Substitutions in a minibinder against an exonuclease domain-containing protein from Bacillota

Target sequence: MNYVALDFETANHSRSSICSVGIAVVEDGNVVERGSWLVRPPGLNFHPFFTRIHGIRAEDVMDEPDFKELWASVLKDYLIGKTVLAHNASFDINVLRYTL

Starting binder sequence: NMKTYIMSARRERSEETGEIFYRIVIEDEDGESITFLAASEDTGLMILEIFFNLYGIVHEDVKKEPDGYIFEAEAQ

Computed backbone of the complex, before any changes:
Amino acid sequence: MNYVALDFETANHSRSSICSVGIAVVEDGNVVERGSWLVRPPGLNFHPFFTRIHGIRAEDVMDEPDFKELWASVLKDYLIGKTVLAHNASFDINVLRYTL
Amino acid sequence: NMKTYIMSARRERSEETGEIFYRIVIEDEDGESITFLAASEDTGLMILEIFFNLYGIVHEDVKKEPDGYIFEAEAQ
């Protein structure tokens, strides 16, 4: 099965506060290409809870592209015409949950 | 030129595994599309908001269906 795995982190509780994007291109169950990018979220607003999860702070992304710029320069070419398995680690594991 | 987008978000059950997932389809007027599969409603909503902001949507019509939503959206 061929797909793109997409993973992103958020800076705060806003759904639009993406600060990191990762992708893996999968062909027949194998990762054939990877990429990751930091993203400057609107206002550089970081909530400490999210930074504790992923380690990203405002100073880490202040000189990075915003999402619109990253979309146009890189992400669109990876995602257009594809099936994308989307995962948000901050939303999916952001509670006080530990691996058992 | 105004660009029109059709977007949909549907809650589905996998016939093979029985798992609930969310299918978000983003399609432009030229027929190019992306299909996102998300395991949670929150991730699905995040994808919709990202593309609303990305495309600069200024107007949308929403049709509610039993298992989801269809958006016809316009951007400048």

Nothing was measured in the laboratory: every structure and every outcome here was a computer prediction.

1. With serine in place of the binder's Thr43 and alanine in place of Leu54, predicted binding was weaker than for the starting design. Both positions lay in the binder's helix. Thr43 had rested against target Ala86, which serine only grazed, while alanine traded the leucine's contact with target Trp71 for one with Phe67. Both substitutions removed nonpolar surface, a likely cost despite new contacts elsewhere, and neither was kept.

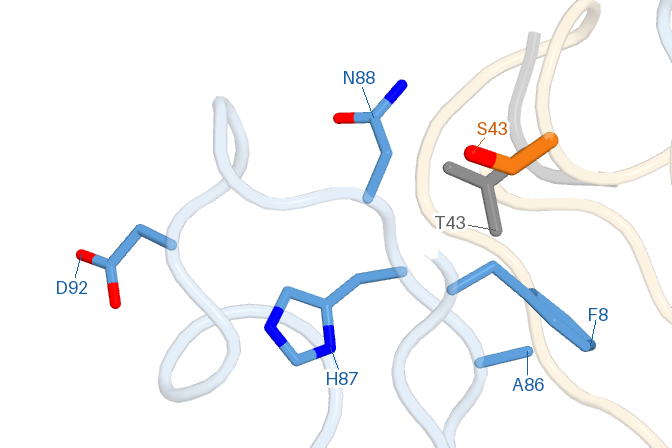
Serine (orange) in place of binder Thr43 (gray), with target Phe8, Ala86, His87, Asn88 and Asp92 in blue. The close-ups each come from a single predicted structure, whose polar contacts are dashed; the text follows the consensus of the predictions, so the two can differ.

2. For arginine in place of both Ser40 and Phe51, the computed effect on binding was unfavorable. In a binder loop, Arg40 turned a hydrogen bond with target Asp92 into a salt bridge. In the helix, Arg51 lay against target Phe67 and Trp71, where phenylalanine had met Trp71. Putting a charge on this aromatic patch may have cost more than the salt bridge returned, though neither substitution was tried alone.

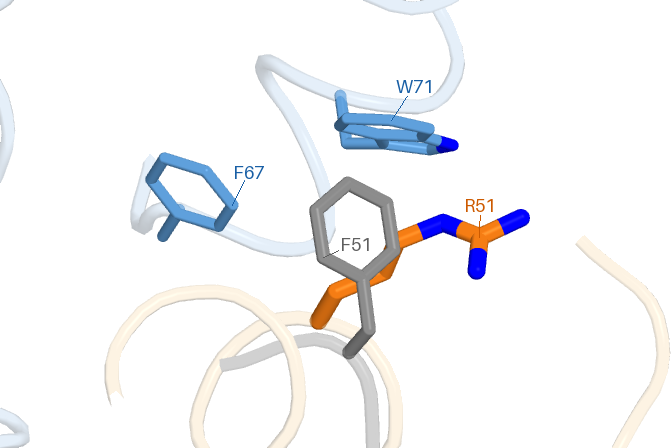
Arginine in place of Phe51 beside target Phe67 and Trp71, with the old binder laid onto the new pose.

3. With methionine in place of Leu45, the modelled association with the target seemed to hold. Either residue at this helix position leaned on target Arg15, suggesting that one medium-sized nonpolar side chain served as well as the other. The starting design remained the best design so far.

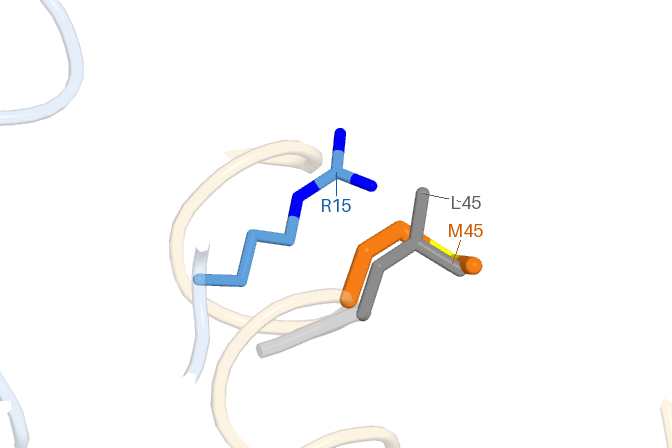
Methionine in place of Leu45, beside target Arg15.

4. When glycine was introduced in place of Leu37 and tyrosine in place of Leu54, the prediction was a large impairment of binding. Position 37, on the binder's third strand, kept its backbone hydrogen bonds to target Val84 and Ala86 but lost its packing against Thr83 and Leu85. Tyr54 still reached target Lys68 and Trp71. Glycine, which also tends to destabilize strands, was the likelier cause, although tyrosine may have contributed.

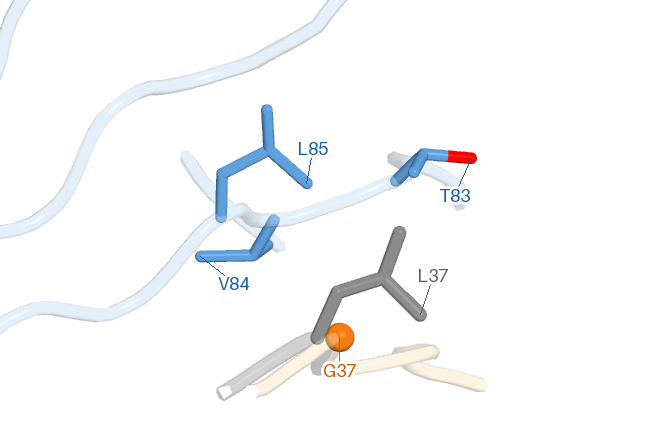
Glycine in place of Leu37, with target Thr83, Val84 and Leu85.

5. With alanine in place of Leu37, binding was predicted to be weaker than for the best design so far. Again the backbone hydrogen bonds survived while the contacts with target Thr83 and Leu85 disappeared. This single substitution suggested that strand pairing needed support from a side chain large enough to reach the target.

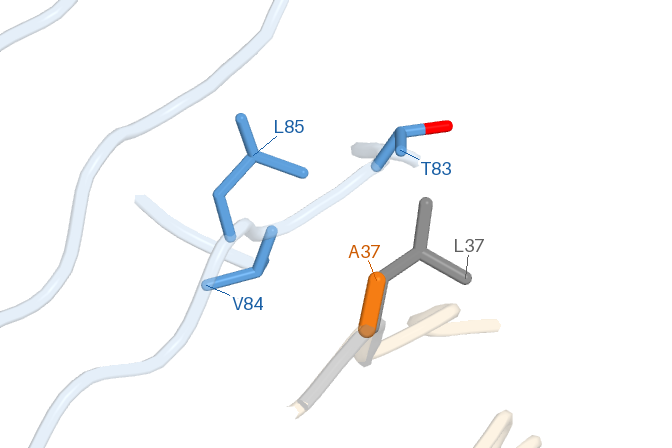
Alanine in place of Leu37, with target Thr83, Val84 and Leu85.

6. Tyrosine in place of Phe36 had an unfavorable effect on predicted binding. Both rings extended from the third strand to target Leu6 and Val84, so the contacts did not explain the difference. Possibly the added hydroxyl found no hydrogen-bonding partner in these nonpolar surroundings.

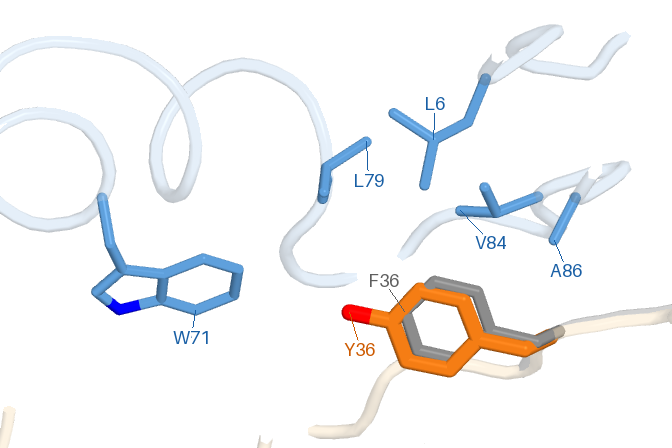
Tyrosine in place of Phe36, among target Leu6, Trp71, Leu79, Val84 and Ala86.

7. With asparagine in place of Asp42 and tyrosine in place of Ile50, the computed association appeared unchanged. Within the binder's helix, Asn42 gave up a contact with target Phe91. Tyr50 kept the isoleucine's contacts with target Ile18 and Phe67 and added hydrogen bonds to the backbone of Ser16 and Ile18. Gains and losses may have cancelled, or both may have been small. Neither substitution was carried forward.

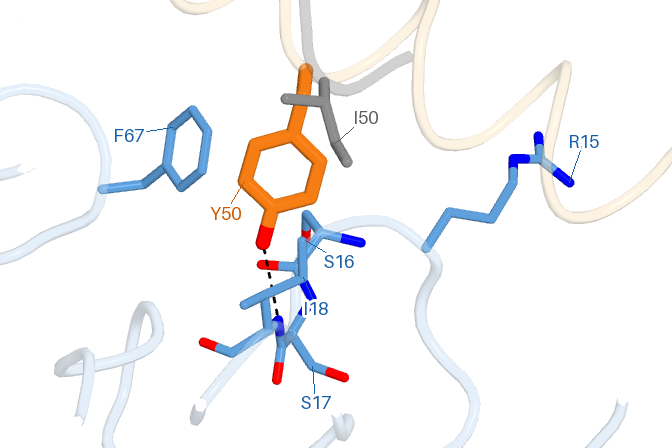
Tyrosine in place of Ile50, with target Arg15, Ser16, Ser17, Ile18 and Phe67.

8. When valine was put in place of Ile34 and proline in place of Ala39, the predicted verdict for binding was improvement. On the third strand, Val34 kept target Leu79 but no longer reached Trp71 or Ile80. In the following loop, alanine had only brushed target Ala86, whereas proline nestled against His87, Asp92 and Leu96. Binder Asp42 also gained a salt bridge with target Arg15. Proline's added packing and rigidity offered a plausible explanation, but the credit belonged to the pair, which went forward in the new best design so far.

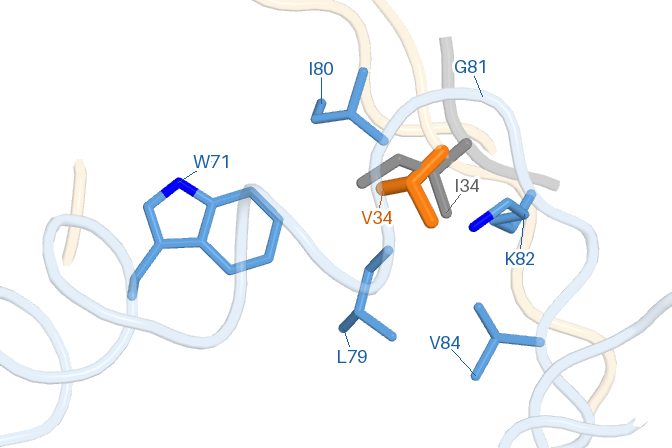
Valine in place of Ile34, with target residues including Trp71, Leu79 and Ile80.

9. With aspartate in place of the binder's Ser14 and arginine in place of Glu32, expected binding was about the same as for the best design so far. Position 14, on the first strand, hardly met target Leu100 in either form. Position 32, on the third, lay against target Ile80 with either charge, probably through the carbon stem that both side chains possess. Neither substitution was kept.

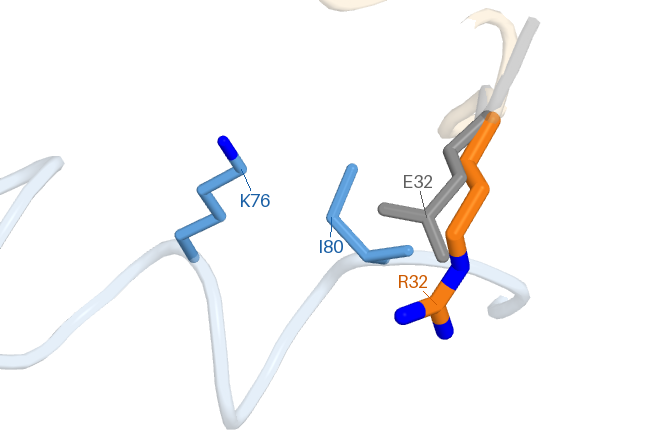
Arginine in place of Glu32, near target Lys76 and Ile80.

10. Tyrosine in place of Phe51 together with lysine in place of Leu54 had no clear effect on computed binding, and the pair was set aside. Both helix positions still touched target Phe67 and Trp71, and position 54 also kept target Lys68. The tyrosine ring and the lysine's long carbon chain presumably preserved enough packing, so this patch tolerated some polarity.

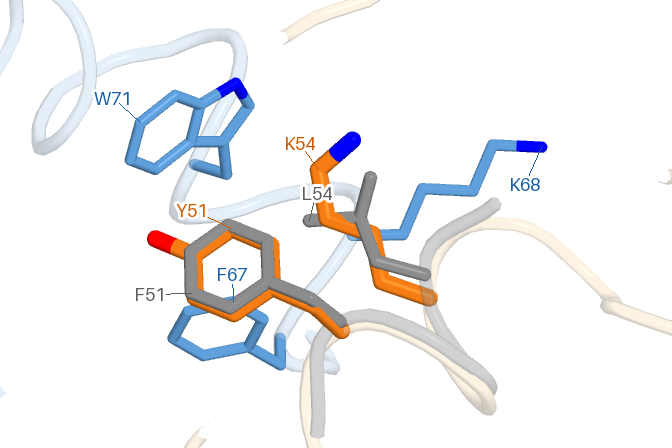
Lysine in place of Leu54 and tyrosine in place of Phe51, with target Phe67, Lys68 and Trp71.

11. With aspartate in place of Ala75, the modelled association seemed to improve. The alanine, in the binder's C-terminal tail, had made no lasting contact with the target. Aspartate formed a salt bridge with target Lys76, taking over from binder Asp28, and neighboring binder Gln76 settled against target Lys68. Since one salt bridge replaced another, the benefit may have come from anchoring the tail. This became the best design so far.

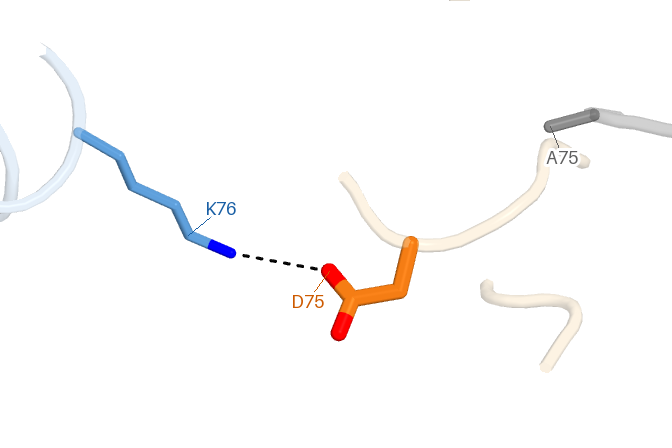
Aspartate in place of Ala75 beside target Lys76, with the old binder laid onto the new pose.

12. When leucine was introduced in place of both Ile50 and His59, predicted binding was severely impaired. Leu50 retained target Ser16, Ile18 and Phe67 and added Phe8, while loop position 59 had no persistent target contact before or after. The visible loss lay in the binder's tail, where Asp75 and Gln76 let go of target Lys76 and Lys68. This design alone could not show which substitution was responsible.

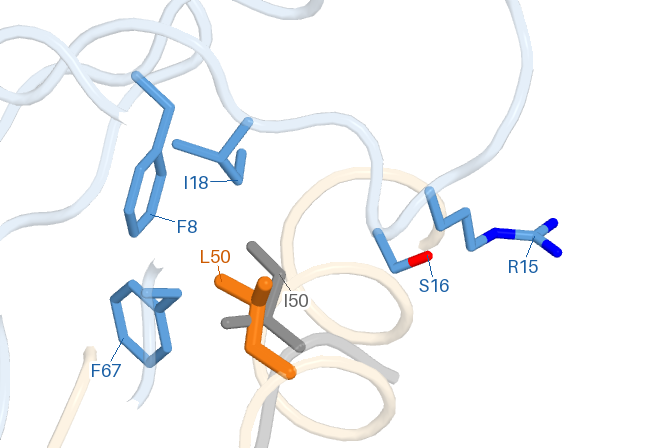
Leucine in place of Ile50, with target Phe8, Arg15, Ser16, Ile18 and Phe67.

13. With only leucine in place of Ile50, computed binding was about the same as for the best design so far, and isoleucine stayed. Leucine covered the same target residues, Ser16, Ile18 and Phe67, and the tail kept its hold. The damage in design 12 therefore appeared to require leucine at position 59, acting alone or together with Leu50.

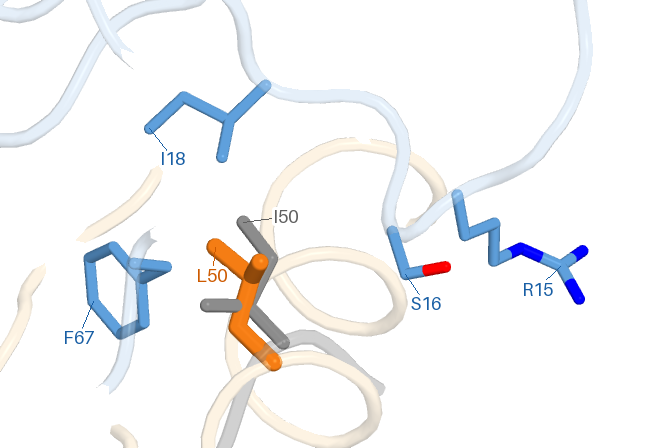
Leucine in place of Ile50, with target Arg15, Ser16, Ile18 and Phe67.

14. For serine in place of Phe52, the predicted effect on binding was unfavorable. Neither residue at this helix position consistently touched the target. Yet the tail lost both its contacts, even as binder Asp28 regained target Lys76 and binder Val34 reached target Trp71 and Ile80. Removing a large ring may have disturbed the binder's own packing and so shifted its tail.

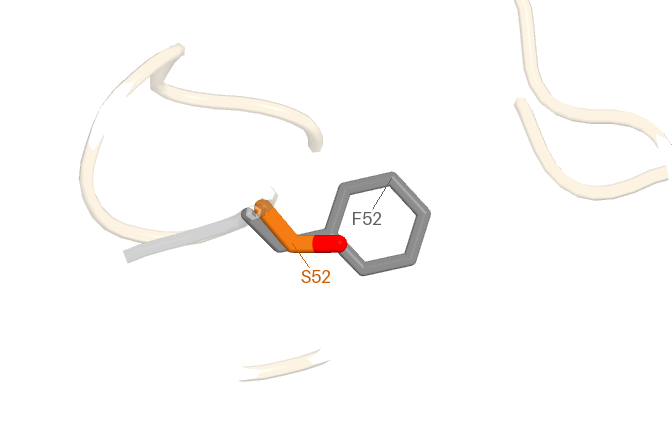
Serine in place of Phe52, with no target residue near enough to draw.

15. With methionine in place of Gly44 and leucine in place of His59, the modelled association seemed to deteriorate. Neither position 44 in the helix nor position 59 in the loop engaged the target, before or after, but the tail again released target Lys76 and Lys68. Both designs carrying Leu59 shared this loss, suggesting an indirect effect through the binder's shape. The methionine's own contribution remained unknown.

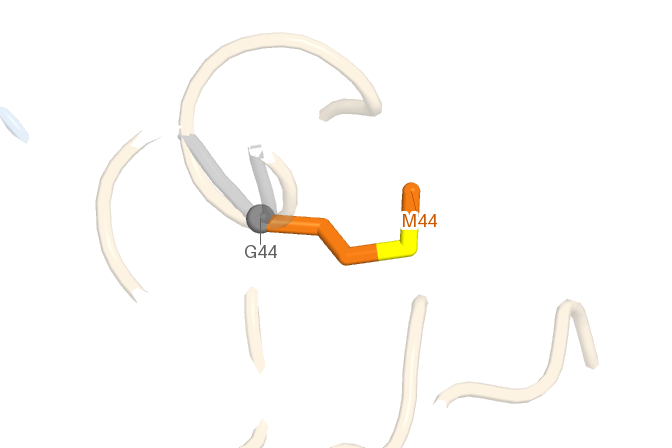
Methionine in place of Gly44, with no target residue near enough to draw.

16. When valine was put in place of Leu37, the computed verdict for binding was essentially no change, and leucine was retained. Valine preserved the backbone hydrogen bonds and the contact with target Leu85, exchanging Thr83 for Leu96 and Leu100. Unlike glycine and alanine, this branched side chain, well suited to strands, apparently supplied enough nonpolar surface.

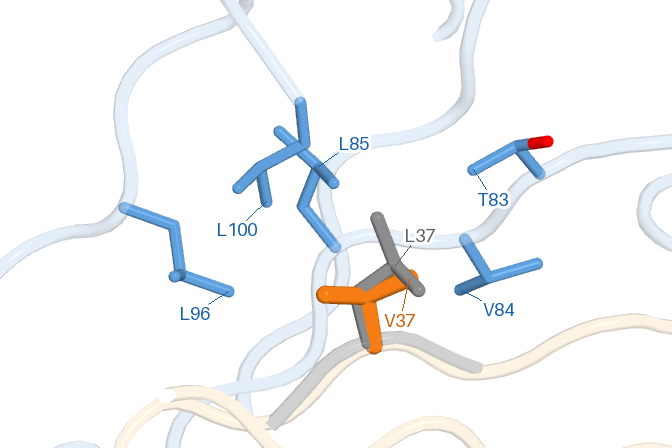
Valine in place of Leu37, with target Thr83, Val84, Leu85, Leu96 and Leu100.

17. With glutamate in place of Ile20, predicted binding roughly matched that of the best design so far. This position on the binder's second strand had no stable target contact with either residue, which probably explained why a charge was tolerated. The substitution was not kept.

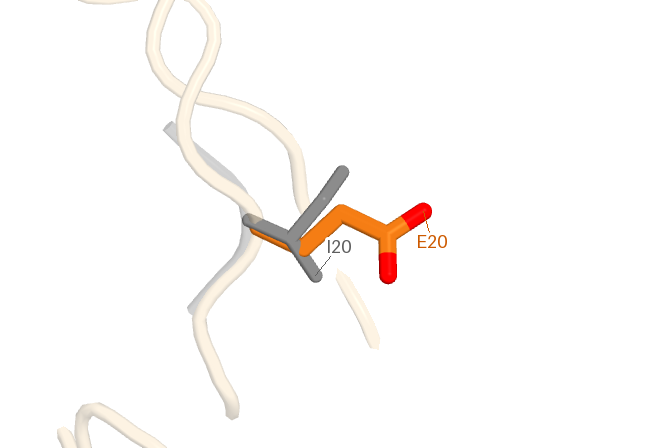
Glutamate in place of Ile20, with no target residue near enough to draw.

18. Leucine in place of Met2 had no appreciable effect on expected binding. The exchange was conservative, and neither side chain made lasting contact with the target from this position on the binder's first strand. Methionine stayed.

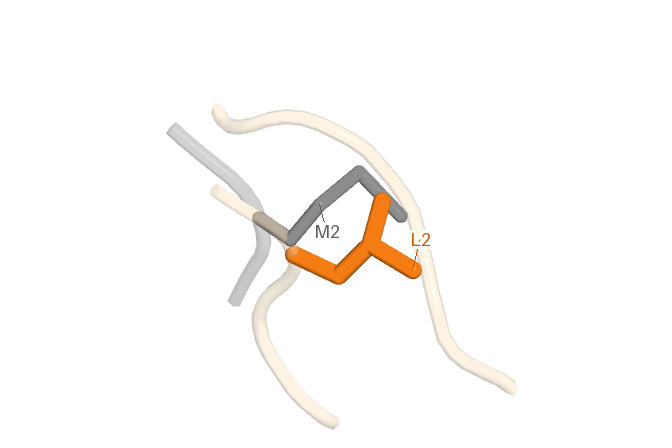
Leucine in place of Met2, with no target residue near enough to draw.

The best design overall was design 11, with valine in place of Ile34, proline in place of Ala39 and aspartate in place of Ala75. It was predicted to bind far better than the starting design, and its interface was modelled with confidence.

Final binder sequence: NMKTYIMSARRERSEETGEIFYRIVIEDEDGESVTFLAPSEDTGLMILEIFFNLYGIVHEDVKKEPDGYIFEAEDQ

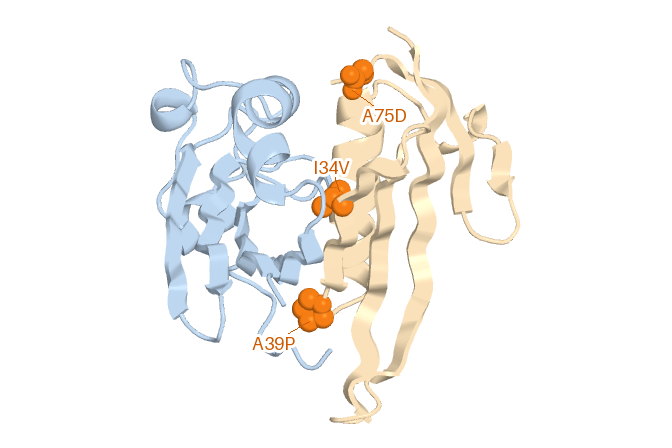
The whole final complex, with the target in pale blue, the binder in pale orange and the side chains that differ from the start as orange spheres.

The predictions favored a binder whose third strand paired with the target, through backbone hydrogen bonds from Ser33, Thr35 and Leu37 to target Gly81, Lys82, Val84 and Ala86. Along that strand they preferred phenylalanine to tyrosine at position 36, and a branched nonpolar residue, leucine or valine, at 37. Val34 and Pro39 were favored as a pair, with the proline against target His87, Asp92 and Leu96. So was an acidic side chain at binder position 75, facing target Lys76.

In the favored helix, Asp42, Leu45, Met46 and Glu49 gathered around target Arg15, while Ile50, Phe51 and Leu54 covered the patch formed by target Ile18, Phe67 and Trp71. Sizeable side chains with ample nonpolar surface suited this patch, with some latitude: leucine or tyrosine at 50, and tyrosine at 51 with lysine at 54, appeared in designs that held their ground.

The predictions argued against shrinking binder position 37 to alanine or glycine, against Ser43 combined with Ala54, and against paired arginines at 40 and 51. They also favored keeping Phe52 and probably His59, which made no lasting contact with the target but may have helped hold the binder's tail in position.